Antibody substitutions against a glycosyl hydrolase-related protein

This site on a glycosyl hydrolase-related protein from Actinomycetes posed a problem of mixed chemistry. Its strands and loops placed small nonpolar patches among arginines and carboxylates, so an antibody Fv had to cover the former while compensating the charged groups for any water it displaced.

Target sequence: MAGGYAMNLPLLTVKGGAAAVPDPLVTTDGDAAVIEAIKLADDRSGDVIVRLYESLGGQAATVVRPAFPIASVVETDLLERPIAEVAHDGGGVPLRLRAFQIRTLRIRPCPGLRR

Starting Fv: VH: EVQLVESGGGLVQPGGSLRLSCAASGFTFRYSDMNWVRQAPGKGLEWVGEIESKIYGSTTHYAESVKGRFTISRDDSKNSLYLQMNSLKTEDTAVYYCARLLFQAGKDLNGEPRQDPWGQGTTVTVSS VL: DIVMTQTPLSLSVTPGQPASISCKSSQSLKLSEKFTFLNWVLQKPGQSPQRLIYEASNRDSGVPDRFSGSGSGTDFTLKISRVEAEDVGVYYCMQTLDDPTFGQGTKLEIK

Modelled complex:
């Protein structure tokens, strides 16, 4: 994993009994879809790569929610190569996963907030 | 231009077999989940099954009415989708369509909705 | 399976008059508060199906603005404000939240 990010990075909050638990960079709705890894794209564009999988052994629909506004989303293969555009509403990405399916998203943050 | 063209329909006796083909062009076929949908004479549309993109291992899913008898496959080198139909019944008589049915349409880079193309259909008749 | 139920199954409409088609799903087609997985599909006589409305209320490319979709959750409506001769065909609601399923179809005719 380039970039030092991984699925289950709730351990970034392991600094003990401090009340300051950082907000997750990306979440999913419900318990069926689990984020396996989060990293920055290898090309250093600022894009965020999110890998997730279905964990309960059934089909699940979920919404992937970055903590940042979304400019675009593509699905990629494991080599970060673009496959297809994925629908989003600027704040969330709806996905359907078959049992134990792994999906990889490349999410570009919206630049307009700082222009 | 996005296009899907079915072929291989025909007349077959009950208990027989038939293989349908669908040729795809105008989009990256290997990245697409592909579907078969059928329509019996004078009846509505019925989903038959799906084969997922090659990147997800080309996993297949079927309507209960065809499980065990029908097999969907794909050949990404030929941009082709197949439906192998075995143990055919008279109830399988229909026009068979291949289609891409998106989970969520969304918009492309030009702001246009992403397409759900359908082929023209191929007719299967199962009769004595 | 998510069952889709359409009413009516047949409509005969004088040109220029409105038409309305109802679709009800056996379970909610809403994911969270924002995403709806209901499409409307038209099959004109002798033609393949084609999508008209996606995500319950958005017109597909080239679809006239006399077509409108509404609803959420389990209850959906397709309206045609002024029916024209080219609108003849069978209208299906279709869900994509799970393995796709279709309503029975509503045949629209001109009288």
């Amino acid at each position: 994993m380039a970039g030092g990010y991984a699925m289950n990075l709730p351990l970034l909050t392991v600094k003990g009994g401090a009340a300051a638990v950082p907000d997750p960079l990306v979440t999913t709705d419900g318990d069926a879809a689990v984020i396996e890894a989060i990293k920055l794209a290898d090309d250093r564009s600022g894009d965020v790569i999110v890998r997730l999988y279905e964990s309960l052994g059934g089909q699940a629909a979920t919404v992937v929610r970055p903590a940042f506004p979304i400019a675009s989303v593509v699905e990629t293969d494991l080599l970060e190569r673009p496959i297809a555009e994925v629908a989003h509403d600027g704040g969330g990405v709806p996905l359907r996963l078959r049992a134990f399916q792994i999906r990889t998203l490349r999410i570009r943050p919206c630049p307009g907030l700082r222009r | 231009e996005v296009q899907l063209v079915e072929s291989g329909g025909g007349l077959v006796q009950p208990g027989g077999s038939l293989r349908l083909s669908c040729a795809a062009s105008g989009f990256t076929f290997r990245y697409s989940d592909m579907n078969w949908v059928r329509q019996a004479p004078g009846k509505g549309l019925e989903w038959v099954g799906e084969i997922e993109s090659k990147i997800y291992g080309s996993t297949t899913h079927y309507a209960e009415s065809v499980k065990g008898r029908f097999t969907i496959s794909r050949d990404d080198s030929k941009n082709s989708l197949y439906l192998q139909m075995n143990s055919l019944k008279t109830e399988d008589t229909a026009v068979y369509y291949c289609a891409r049915l998106l989970f969520q349409a969304g918009k492309d880079l030009n702001g246009e909705p992403r397409q759900d193309p359908w082929g023209q259909g191929t007719t299967v008749t199962v009769s004595s | 399976d998510i069952v889709m139920t359409q009413t009516p199954l047949s409509l005969s409409v004088t040109p220029g008059q409105p038409a309305s088609i109802s679709c009800k799903s056996s379970q909610s087609l809403k994911l969270s508060e924002k995403f709806t997985f209901l499409n409307w599909v038209l099959q004109k006589p002798g033609q393949s199906p084609q999508r008209l409305i996606y995500e319950a209320s958005n017109r597909d490319s080239g679809v006239p603005d006399r077509f409108s979709g509404s609803g959420s959750g389990t209850d959906f409506t397709l309206k045609i404000s002024r029916v024209e001769a080219e609108d003849v065909g069978v209208y299906y609601c279709m869900q994509t939240l799970d393995d796709p399923t279709f309503g029975q179809g509503t045949k629209l005719e001109i009288k």

All structures and binding changes here came from computational prediction, not from experiment. H: and L: mark the heavy and light chains, target residues have no prefix, and numbering is sequential along each chain.

In the starting model, H:F103, L:L31 and L:F35 gathered around P94. H:E50, H:E52 and L:D99 formed salt bridges with R98, while H:Y56 hydrogen-bonded to E75 and R103. Each step was made on, and compared with, the best design so far, called the incumbent.

1. H:Y31→F, H:Y56→N and L:F35→A made predicted affinity much lower. H:Y31 had rested on I83, H:Y56 had bridged E75 and R103, and L:F35 had covered V63, D89 and P94. The variant could not be placed reliably on the target. Removing two aromatic rings plausibly cost more than removing the H:Y31 hydroxyl, but the effects were not separated.

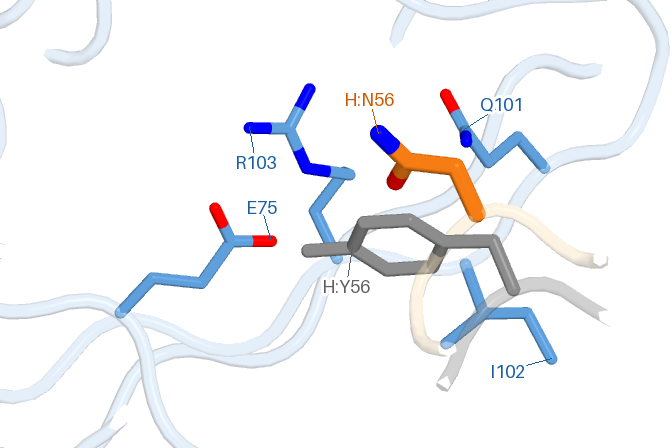
H:Y56→N near E75, Q101 and R103, with the old side chain gray, the new one orange and target residues blue. Here and below, any dashes link polar atoms that lie close in one sampled model; the discussion ignores those that don't recur across predictions.

2. With H:R114→V and L:L97→Q, predicted affinity was again much lower. The arginine had hydrogen-bonded to the E85 backbone, which a valine side chain cannot do, and the leucine had only grazed Q59, A61 and R96. No dependable pose emerged to show which change mattered.

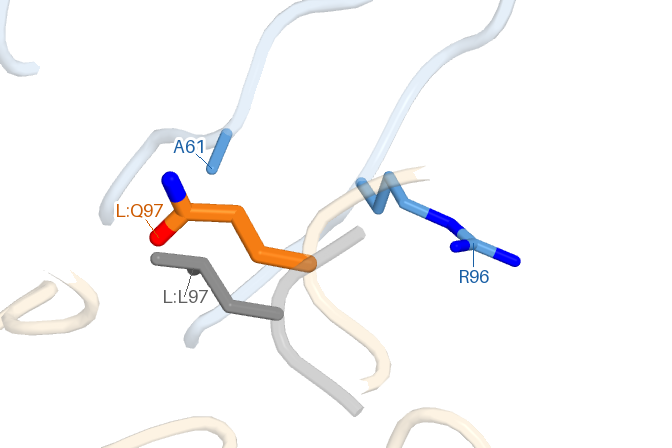
L:L97→Q beside A61 and R96.

3. H:I55→T and H:K107→R gave much higher predicted affinity, and this variant became the incumbent. In CDR-H2, threonine kept the I83 contact and added D77, a neighbor that may suit a small polar side chain. In CDR-H3, where lysine had scarcely reached E85, arginine lay against it and formed a backbone-to-backbone hydrogen bond. H:Q104 and H:A105 also gained bonds to the backbones of P94 and A87, respectively, suggesting that the whole loop sat better.

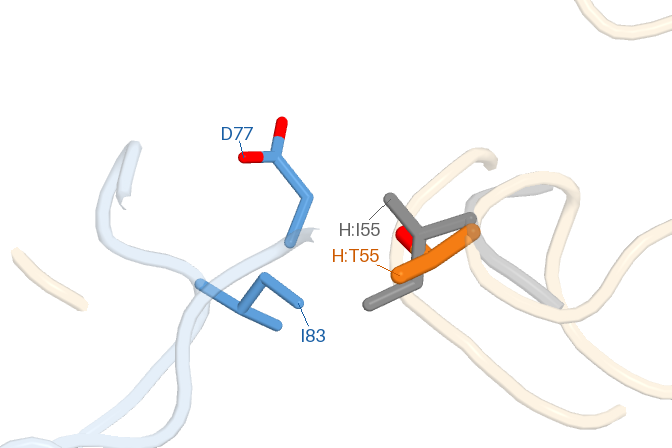
H:I55→T beside D77 and I83.

4. Predicted affinity was lower after H:T55→V, L:L31→F and L:S32→M. Valine retained both of threonine's neighbors. In CDR-L1, phenylalanine gave up V63 and reached L95 and R96, while methionine met T62 and V63. Elsewhere, H:Y56 lost its hold on R103 and H:H61 lost its hydrogen bond to R98, so the added bulk may have shifted the heavy chain.

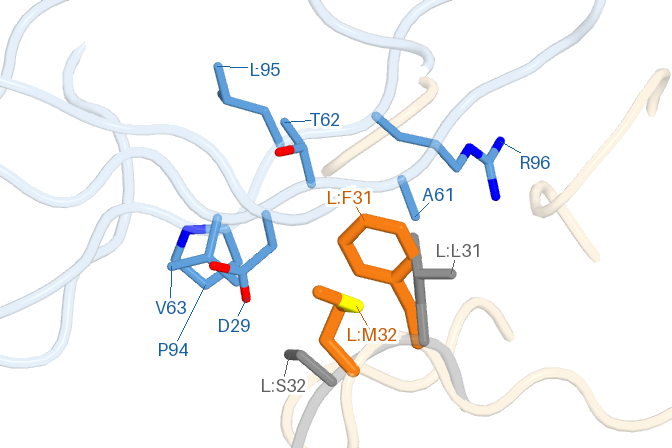
L:L31→F and L:S32→M among A61, T62, V63, P94, L95 and R96.

5. H:F103→M, H:G106→N and L:L97→Y also lowered predicted affinity. Methionine touched R96 and R98 but left P94 and L95, which the ring had covered. Asparagine bonded to the A87 backbone, and the tyrosine engaged R96 where leucine had met A61. These gains apparently did not repay the lost packing and the broken hydrogen bonds from H:E52 to Q101 and from H:Y56 to E75 and R103.

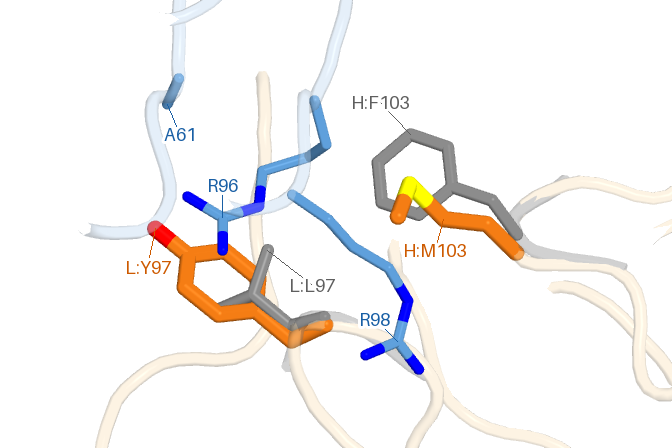
H:F103→M and L:L97→Y with A61, R96 and R98.

6. L:L31→Q and L:S32→N left predicted affinity much lower. Leucine had occupied the nonpolar patch of A61, V63 and P94, whereas serine made only glancing contacts. The model found no convincing complex. A likely reason was that an amide is costly to dehydrate against side chains offering no hydrogen bonds.

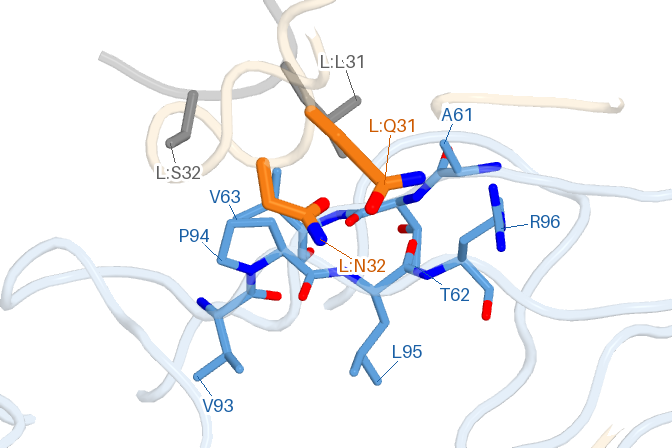
L:L31→Q and L:S32→N near A61, V63 and P94.

7. H:E52→Q and L:S32→I left predicted affinity essentially unchanged, and the incumbent stayed. Glutamine preserved the R98 contact and the Q101 hydrogen bond, suggesting that a charge was dispensable there. Isoleucine added packing against V63, D89 and P94, perhaps offset by H:T55 losing I83 and H:Y56 losing R103.

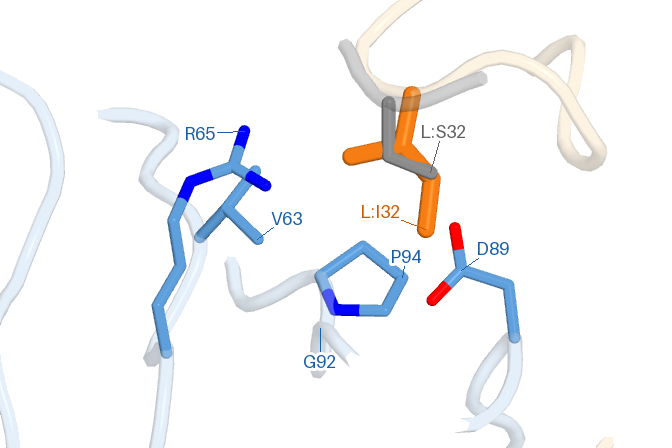
L:S32→I next to V63, D89 and P94.

8. For H:Y31→Q, H:R107→G and L:D99→G, predicted affinity was much lower. The substitutions removed a ring from I83, a long side chain from E85 and a salt bridge from R98. Two new glycines may also have loosened the CDR3 loops, though there was no trustworthy pose to examine.

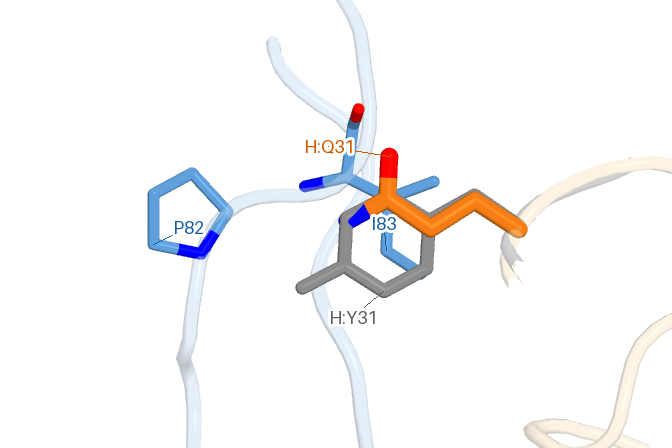
H:Y31→Q beside P82 and I83.

9. The reversion H:R107→K, together with L:S32→T, gave lower predicted affinity. Lysine kept both the packing and the backbone bond at E85, and threonine settled against V63, so the local contacts did not explain the drop. It may have reflected hydrogen bonds lost elsewhere, from H:H61 to R98 and from H:A105 to A87.

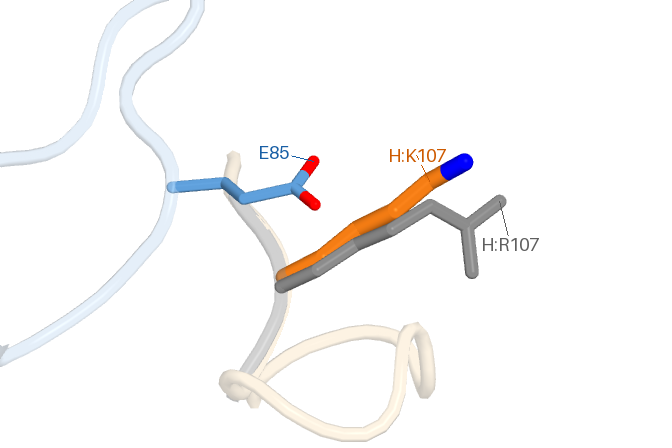
H:R107→K beside E85.

10. H:G106→N and H:R114→L produced higher predicted affinity, and both were carried forward. Glycine had hardly met E85, but asparagine lay against E85 and V86 and hydrogen-bonded to the A87 backbone, while H:A105 lost its own bond there. H:R114, by then resting on A84, gave way to a leucine with no persistent target contact. The contacts pointed to asparagine as the likelier contributor, although it had not rescued the combination in step 5.

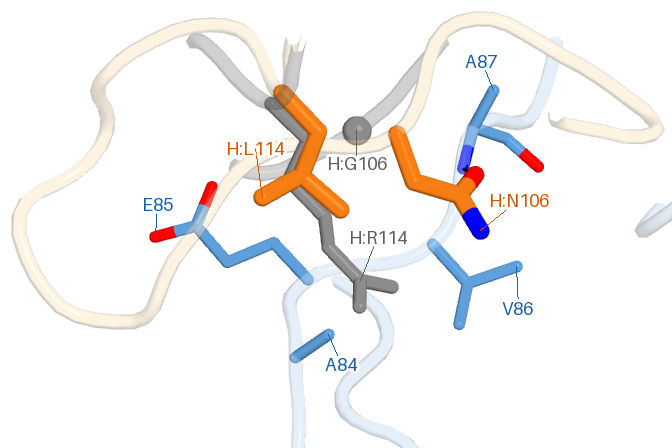
H:G106→N and H:R114→L along A84, E85, V86 and A87.

11. With H:Y31→L, H:A105→Q and L:D98→S, predicted affinity was higher again, making this the incumbent. Leucine kept the I83 contact, and glutamine, like alanine, only brushed A87. In CDR-L3, serine kept the backbone bond to R96 but lost aspartate's bond to Q59. The L:D99 backbone took up Q59 instead and L:L97 gained packing against A61, while H:Q104 lost a bond to A87. A better seated CDR-L3 was one possible explanation.

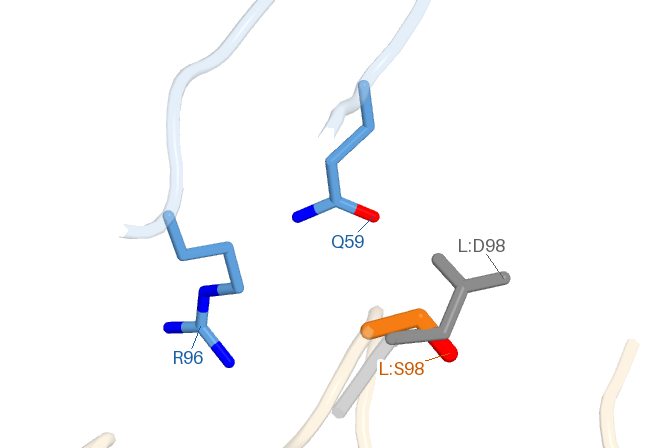
L:D98→S with Q59 and R96.

12. H:N106→S and H:R107→K resulted in lower predicted affinity. The shorter serine bonded to the backbone of E85 instead of A87 and gave up asparagine's packing against E85 and V86. Lysine matched arginine's contacts, but H:Q104 lost its bond to the P94 backbone, consistent with a less well anchored loop.

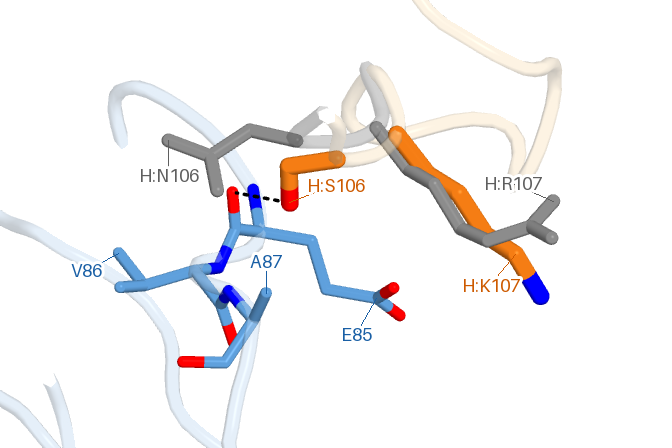
H:N106→S and H:R107→K along E85, V86 and A87.

13. After H:L109→W and L:L31→N, predicted affinity was much lower. The heavy-chain leucine had fitted against P82, I83 and A84, and the light-chain one against A61, T62, V63 and P94. No binding mode could be assigned with confidence. Tryptophan may have been too large, and the amide at L:31 echoed step 6.

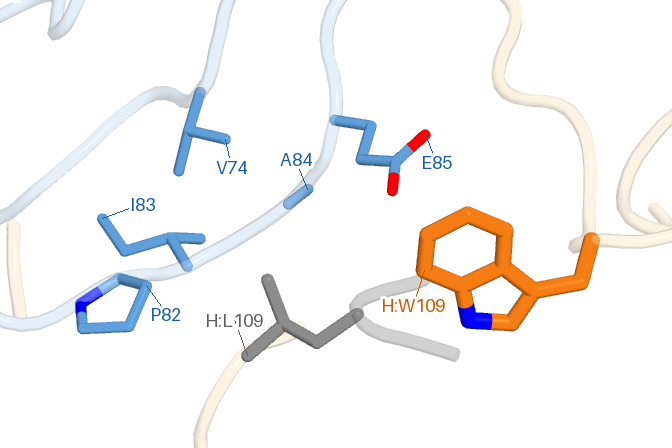
H:L109→W near V74, P82, I83 and A84.

14. H:N106→T with H:R107→K lowered predicted affinity. Threonine, like serine, bonded to the E85 backbone. It also packed against that residue, but lacked asparagine's contacts with V86 and A87. Lysine again held E85, while H:Q104 switched its bond from P94 to A87. Because steps 9, 12 and 14 all contained the lysine, the loss could not be assigned to threonine alone.

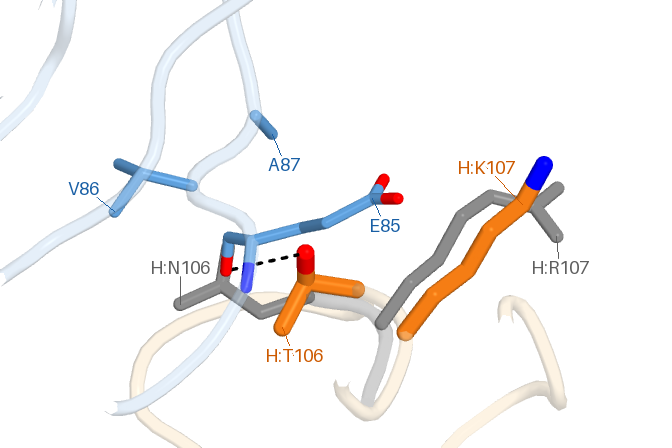
H:N106→T and H:R107→K beside E85, V86 and A87.

15. H:E52→Y, H:F103→Y and H:R107→E sent predicted affinity much lower. The original residues had bonded to Q101, covered P94 through R96, and lain against E85, respectively. Crowding at H:52, a buried hydroxyl at H:103 and repulsion from E85 were all plausible causes, but the pose was too uncertain to distinguish them.

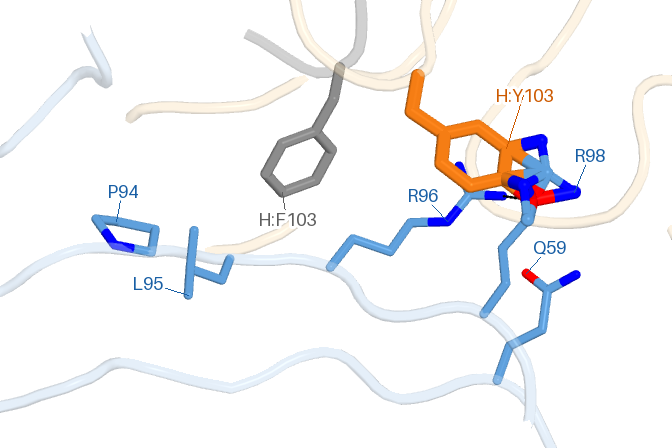
H:F103→Y near P94, L95, R96 and R98.

The best design overall came from step 11, with much higher predicted affinity than the start. It carried H:Y31→L, H:I55→T, H:A105→Q, H:G106→N, H:K107→R, H:R114→L and L:D98→S.

Final Fv: VH: EVQLVESGGGLVQPGGSLRLSCAASGFTFRLSDMNWVRQAPGKGLEWVGEIESKTYGSTTHYAESVKGRFTISRDDSKNSLYLQMNSLKTEDTAVYYCARLLFQQNRDLNGEPLQDPWGQGTTVTVSS VL: DIVMTQTPLSLSVTPGQPASISCKSSQSLKLSEKFTFLNWVLQKPGQSPQRLIYEASNRDSGVPDRFSGSGSGTDFTLKISRVEAEDVGVYYCMQTLSDPTFGQGTKLEIK

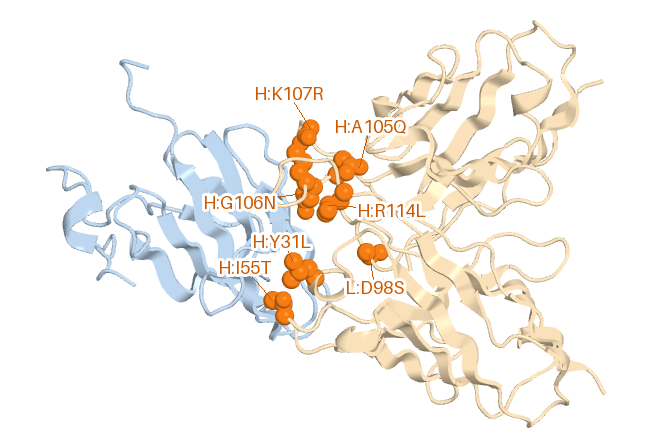
The final complex, with the target pale blue, the binder pale orange and side chains that differ from the start as orange spheres.

Since no substitution was tested alone, the preferences at individual positions remained inferences. The predictions favored a CDR-H3 that hydrogen-bonded to the target's backbone, with H:R107 at E85, H:N106 at A87 and H:Q104 at P94. They favored nonpolar cover around P94 from H:F103, L:L31 and L:F35, and modestly sized side chains around I83 from H:L31, H:T55 and H:L109. The polar surface was served by H:E50 and L:D99 pairing with R98, a hydrogen-bonding side chain at H:52 for Q101, H:Y56 spanning E75 and R103, and the CDR-L3 backbone holding R96 and Q59.

The predictions disfavored combinations that put an amide or a bulky ring at L:31, stripped the rings from H:56 and L:35, altered H:F103, or replaced H:N106 or H:R107. Added contacts brought no predicted gain when they came at the expense of the hydrogen bond between H:Y56 and R103.